# Fitting a nanobody to the strands and loops of a MazF protein

How can one binder satisfy nonpolar side chains, positive charges and exposed backbone on the same surface? Our target, a MazF family transcriptional regulator, poses this problem: its site mixes isoleucine, valine and proline with lysine and arginine. Covering nonpolar groups is generally favorable, but polar groups stripped of water need new partners. All structures and binding outcomes here are computed, not measured.

The target sequence: MKFGTMYNQGDIVIVPFPFSDLSAIKQRPVLILSKDKDIKDSEDVITCGMTSYLKNAKYSIMIENKDLEIGYIPVKSRIKLDKIFTLDKKTIIKKVAKINKQTLEKVKKEFVNLI

The starting nanobody: EVQLVESGGGLVQPGGSLRLSCAASGFTNDYGLMYWVRQAPGKGLEWVATIVINSGYAYYVDSVKGRFTISRDNAKKSLYLQMNSLRAEDTAVYYCAREGDDLEYYFSDGPSGAYRGQGTLVTVSS

Predicted starting complex, target first:
Amino acid sequence: MKFGTMYNQGDIVIVPFPFSDLSAIKQRPVLILSKDKDIKDSEDVITCGMTSYLKNAKYSIMIENKDLEIGYIPVKSRIKLDKIFTLDKKTIIKKVAKINKQTLEKVKKEFVNLI
Amino acid sequence: EVQLVESGGGLVQPGGSLRLSCAASGFTNDYGLMYWVRQAPGKGLEWVATIVINSGYAYYVDSVKGRFTISRDNAKKSLYLQMNSLRAEDTAVYYCAREGDDLEYYFSDGPSGAYRGQGTLVTVSS
């Protein structure tokens, strides 16, 4: 496999987006939440969605390129921690970035606030 | 310039089989999604099947599981839909589709901007 054989917690990856109107499939960014050991040991990964809408919303974290350890995103985005998916790793199209440790800690804290 | 051309449609009896083809040109990468949608007479578009070009992972709408198989041949830049055990309800124009391939496109929240071909008509009738 050329792409995505080595995924880690905090990776931003492109996946097929769950469609709601049955007319099309979209490719969208998601953040990998699963721990590295669980990613390695499972066919599935836990992820959460991302959006380029900058409207402030509960349970979301704004990110921009300074919040990344690796790679680049083309636009400021929000991580939506209330939009959680379990996805098969084989659906991952490519890795585009990874959030830095400081941002990952913010994500974990905000995730706990969901519950 | 991306171009998608579907073929292989026709008239077939219930229980029969058809194989649809889609010739794709104008893209140069070996990753992304390709998929089939269909439009029955008087109805909207319905997603049928998707393949992840990278991994070959495929998934289907429930109504076609076990009957239809999506596949690709990356060397020939072709997408296929093998349709078995066809039913009258499968009558539709079938389109192959692919979304654009750049980062700005992936991060856009707008509606799907998929490229589609002209379609190929499948008629399932006695």

Numbering runs sequentially along each chain and follows no antibody scheme. The nanobody meets the target with its three variable loops, CDR1, CDR2 and CDR3, and part of its framework. Every swap is in the binder, and each mutant is compared with the parent sequence, the best design so far.

## CDR1 and CDR3

In this model, D30E appears to leave the binder no better or worse at binding. Neither aspartate nor the longer glutamate makes a lasting target contact from this CDR1 position. Binder Y106 loses touch with target K94 at no evident cost, and the parent sequence stands.

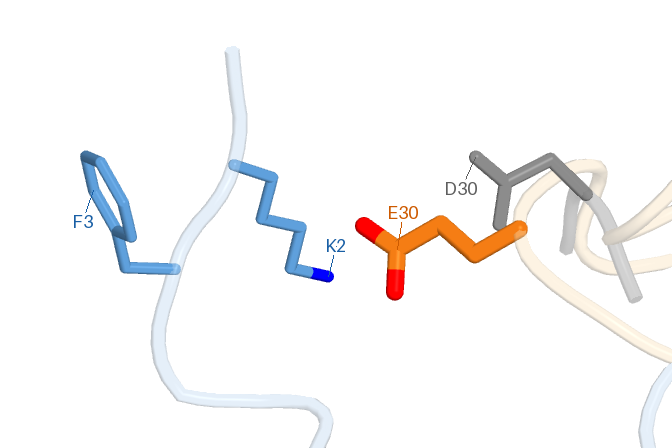
D30E near target K2 and F3, with the old side chain gray, the new one orange and target residues blue. Each close-up shows one of several predicted models, with close polar atoms joined by dashes; a bond that most other predictions lack is treated as absent in the text.

With the parent sequence as the baseline, L103I keeps predicted affinity about level. This CDR3 leucine rests against target Y72, P74 and V96. Isoleucine keeps Y72 and P74, suggesting that the V96 contact is dispensable here. Leucine stays.

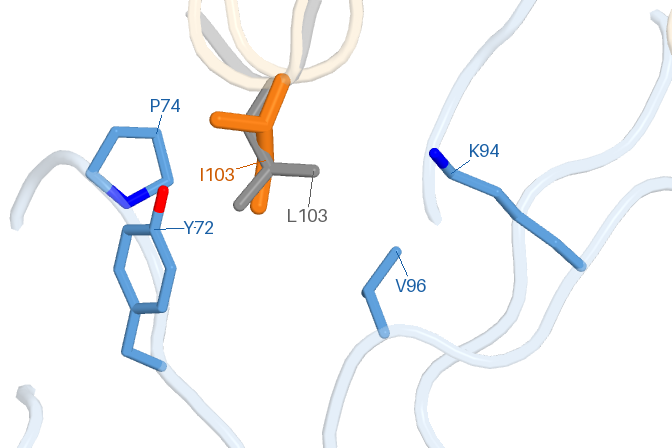
L103I beside target Y72, P74, K94 and V96.

The CDR3 mutant S112P is predicted to be affinity-enhancing. Serine only grazes target A24, I25 and K26, whereas proline settles against target F19, A24 and K26. Its ring offers nonpolar surface and restricts the backbone, which may outweigh the contacts lost between binder Y31 and target I93 and between binder Y106 and target K94. S112P enters the parent sequence.

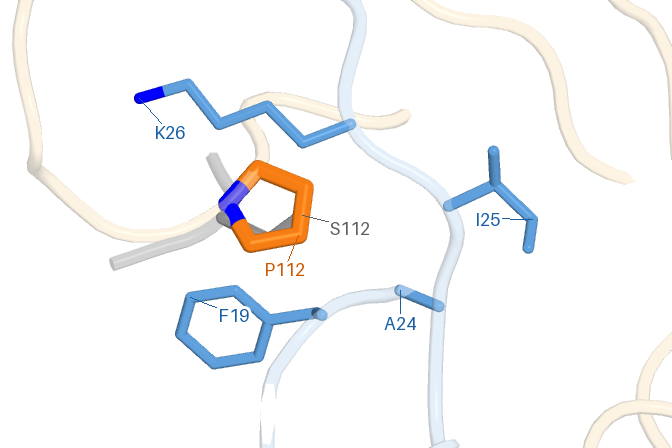
S112P with target F19, A24, I25 and K26.

Given L33K, predicted binding drops sharply. This CDR1 leucine lies among target P16, I25, Q27 and I93, a mostly nonpolar patch where burying a charge is probably costly. The mutant cannot be placed reliably, so its contacts are unknown. The swap is discarded.

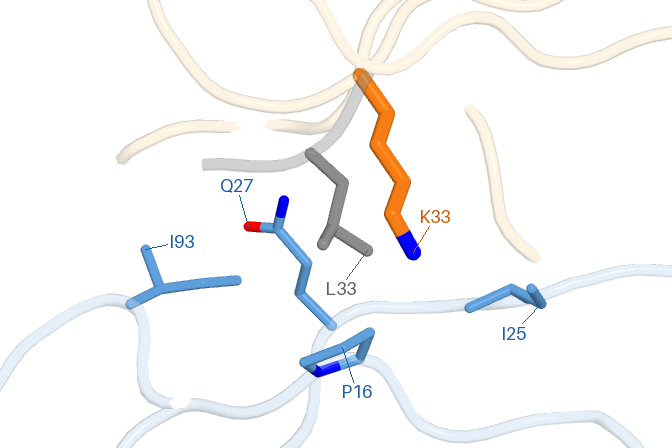
L33K with target P16, I25, Q27 and I93.

## Position 107 of CDR3

The predicted effect of F107L is much weaker binding. Phenylalanine fits against target P29, I73, P74 and V96, with backbone hydrogen bonds to target R28 and S52. Leucine touches target P29, T51 and S52 but makes neither bond. The binder shifts, and its L33 and Y35 lose target I25. A smaller aliphatic group apparently cannot replace the broad ring, so phenylalanine stays.

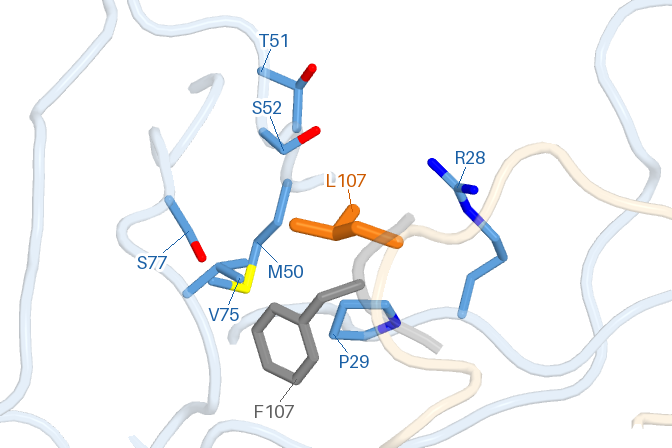
F107L among target residues including R28, P29, T51 and S52.

In the model, F107P leaves the binder far worse at binding. Proline has neither an aromatic ring nor a backbone NH, and it ends up against target F19, K26 and Q27. The binder again moves, its L33 and Y35 parting from target I25. Together, these mutants suggest that phenylalanine anchors the whole arrangement, and it is retained.

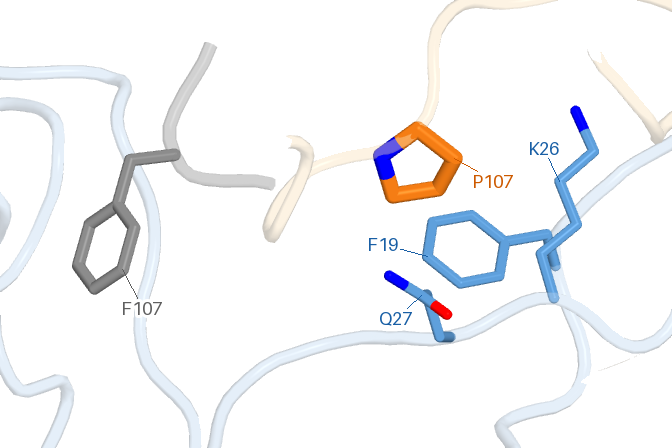
F107P near target F19, K26 and Q27, with the old binder overlaid on the new pose.

## CDR2 and neighboring CDR1

Relative to the parent sequence, V52K greatly lowers predicted affinity. This CDR2 valine leans on target T91. A long, charged lysine may not fit the same space, but the model finds no dependable placement to confirm that idea. Valine remains.

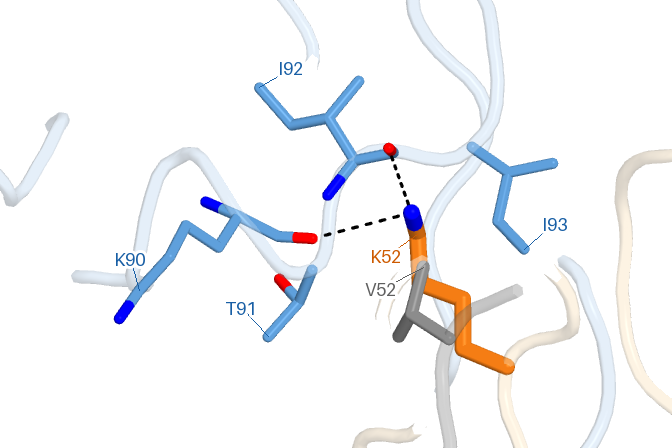
V52K beside target K90, T91, I92 and I93.

The CDR2 mutant S55Q is computed to be strongly affinity-reducing. Glutamine preserves serine's packing against target K90 and its hydrogen bond to that residue's backbone, and adds a bond to the backbone of target I92. However, binder V52 loses target T91, and binder Y35 loses target A24 and I25. Accommodating the longer side chain may cost more than the new bond returns. Serine stays.

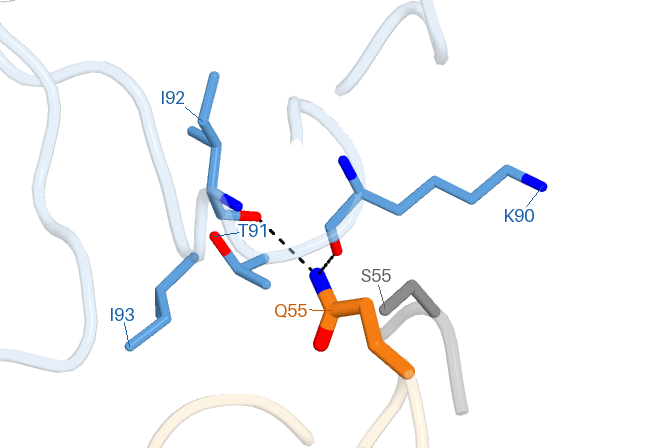
S55Q with target K90, T91, I92 and I93.

With D30S, modelled binding stays about level. In the current parent sequence, this CDR1 aspartate forms a salt bridge with target K2, while serine finds no stable partner. The bridge seems to be worth little, as is common in water, though a new contact between binder N54 and target I93 could compensate. The swap is not kept.

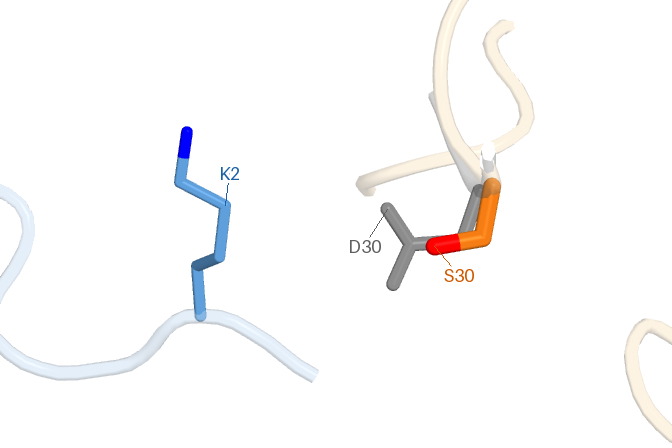
D30S near target K2.

The expected effect of N54M is much weaker binding. The CDR2 asparagine hydrogen-bonds to the backbone of target I93. Methionine has no side-chain donor and holds no steady contact, so the lost bond is the likely cause. Asparagine is retained.

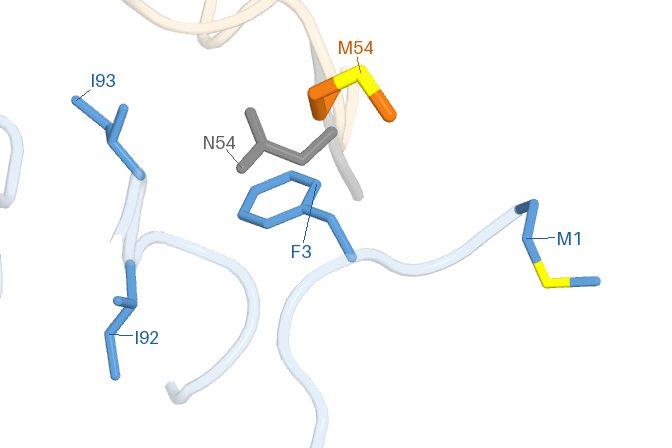
N54M with target M1, F3, I92 and I93.

## CDR3 around target P74

In this model, L103M appears to make little difference to binding. Methionine covers target Y72, P74 and V96 just as leucine does. Elsewhere, binder Y106 regains target K94, while binder E99 loses a hydrogen bond to the target Q27 backbone. Position 103 seems to accept several nonpolar shapes, and the parent sequence is unchanged.

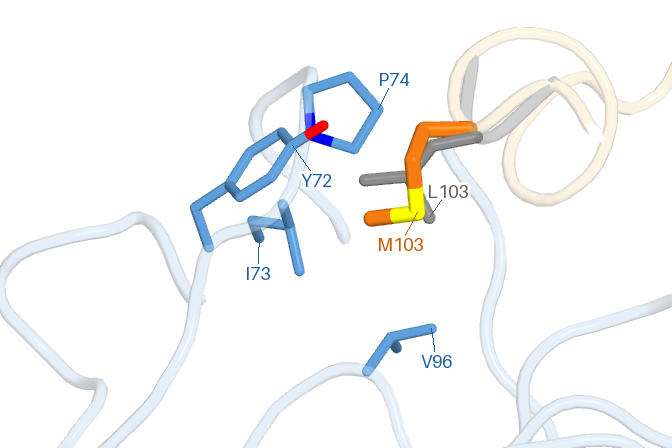
L103M beside target Y72, I73, P74 and V96.

E104K keeps computed affinity near that of the parent sequence. Glutamate lies against target P74, which lysine only brushes, and binder Y106 gains a hydrogen bond to target Q27. Neither residue at 104 forms a salt bridge, which may explain the tolerance of reversed charge. Glutamate stays.

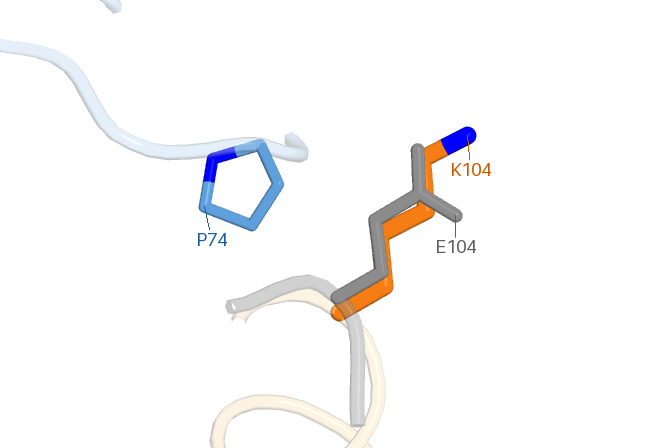
E104K next to target P74.

## Around target K26 and Q27

The CDR3 mutant P111W is predicted to be affinity-reducing. Tryptophan presses against target K26, which proline scarcely reaches, and binder D109 gains a backbone hydrogen bond to that lysine. Yet binder L33 loses target I25, and binder Y35 loses target A24 and I25. The bulk seems to buy local contact at the expense of CDR1, and the swap is dropped.

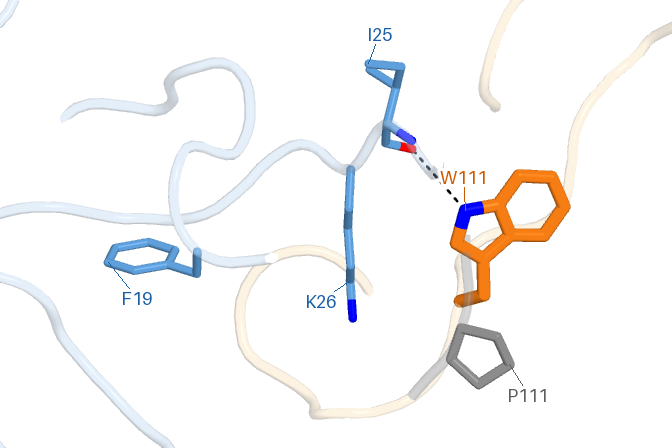
P111W with target F19, I25 and K26.

Given L33I, predicted binding rises. Isoleucine keeps leucine's contacts with target P16, I25, Q27 and I93 and adds a backbone hydrogen bond to Q27. Binder Y31 and N54 now nestle against target I93, and binder Y106 hydrogen-bonds to target Q27. Branching nearer the backbone may seat CDR1 better while keeping the patch nonpolar. L33I joins S112P in the parent sequence.

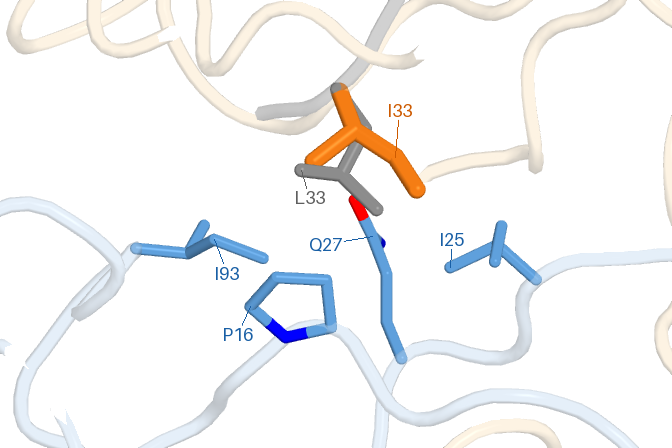
L33I among target P16, I25, Q27 and I93.

The predicted effect of E99R is that binding gets neither stronger nor weaker. This CDR3 glutamate touches target K26 and Q27 and bonds to the Q27 backbone, whereas arginine merely skims Q27. Binder Y106 also loses its bond to Q27, but binder D109 gains one to the target Y53 backbone, perhaps offsetting the losses. Glutamate remains.

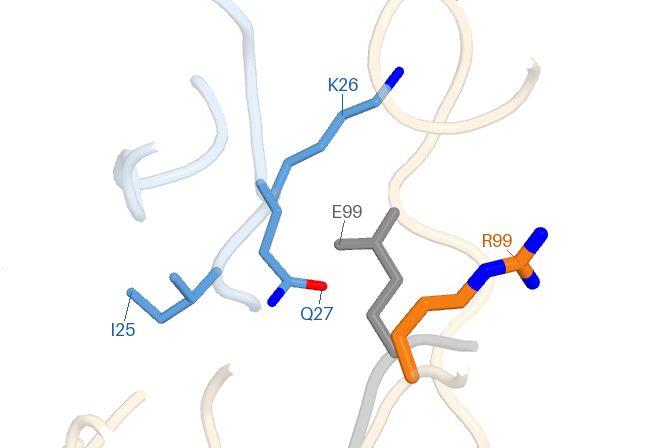
E99R near target I25, K26 and Q27.

In this model, Y105N appears to leave the binder better at binding. Tyrosine and asparagine make the same backbone hydrogen bond from CDR3 to target K26, so the contacts do not explain the gain. Y105N is carried forward.

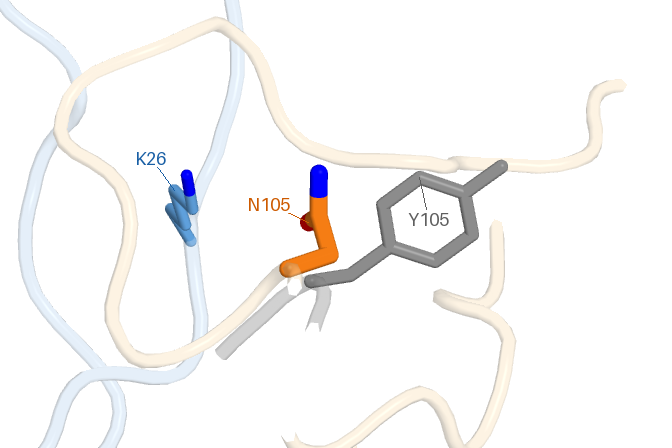
Y105N beside target K26.

Against this parent sequence, S108W lowers predicted affinity. Both CDR3 residues make backbone hydrogen bonds with target K26 and R28, but tryptophan lacks serine's additional bond to K26. Binder Y106 also loses its bond to target Q27, although binder D109 gains packing against target T51. A small hydroxyl probably suits this polar spot better, and serine stays.

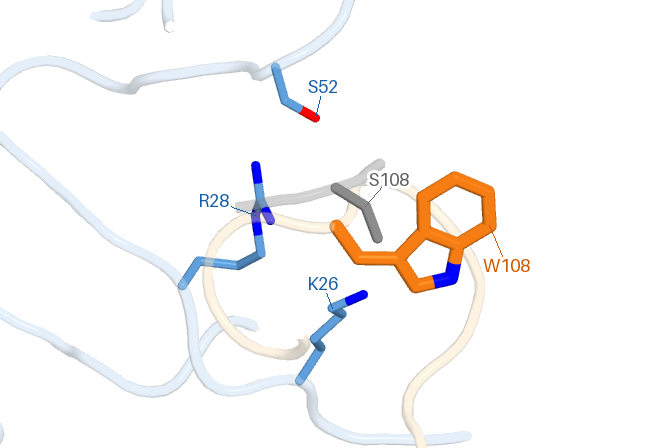
S108W with target K26, R28 and S52.

## The whole interface

The best design overall is L33I+Y105N+S112P, predicted to bind far better than the starting nanobody, with a confidently modelled interface.

Its sequence: EVQLVESGGGLVQPGGSLRLSCAASGFTNDYGIMYWVRQAPGKGLEWVATIVINSGYAYYVDSVKGRFTISRDNAKKSLYLQMNSLRAEDTAVYYCAREGDDLENYFSDGPPGAYRGQGTLVTVSS

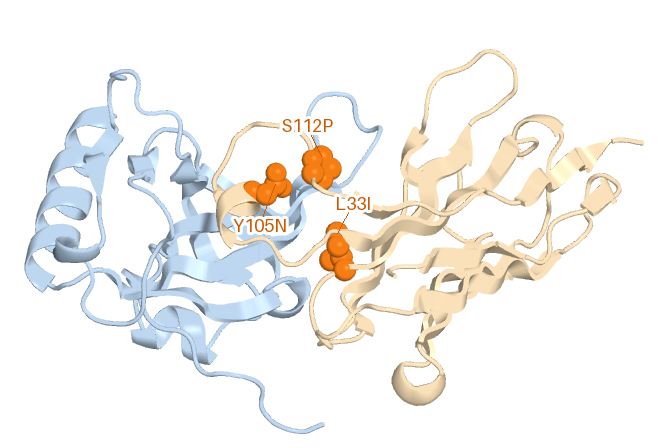
The final complex, with the target pale blue, the binder pale orange and side chains that differ from the start as orange spheres.

The predictions favor a binder with well-fitted nonpolar groups: isoleucine at 33 against target P16 and I25, phenylalanine at 107 against target P29, I73, P74 and V96, and proline at 112 against target F19 and K26. They also favor compact polar residues, with binder N54 and S55 bonding to the backbone of target I93 and K90, respectively, and binder S108 to target K26. Asparagine is preferred to tyrosine at 105, for unclear reasons.

Binder positions 30, 99, 103 and 104 tolerate the swaps tried, including charge reversals at 99 and 104. The predictions argue against lysine at 33 or 52, removing the aromatic ring at 107, and larger side chains at 54, 55, 108 or 111. In particular, they disfavor extra local contact that comes at the price of binder Y35's seat on target A24 and I25.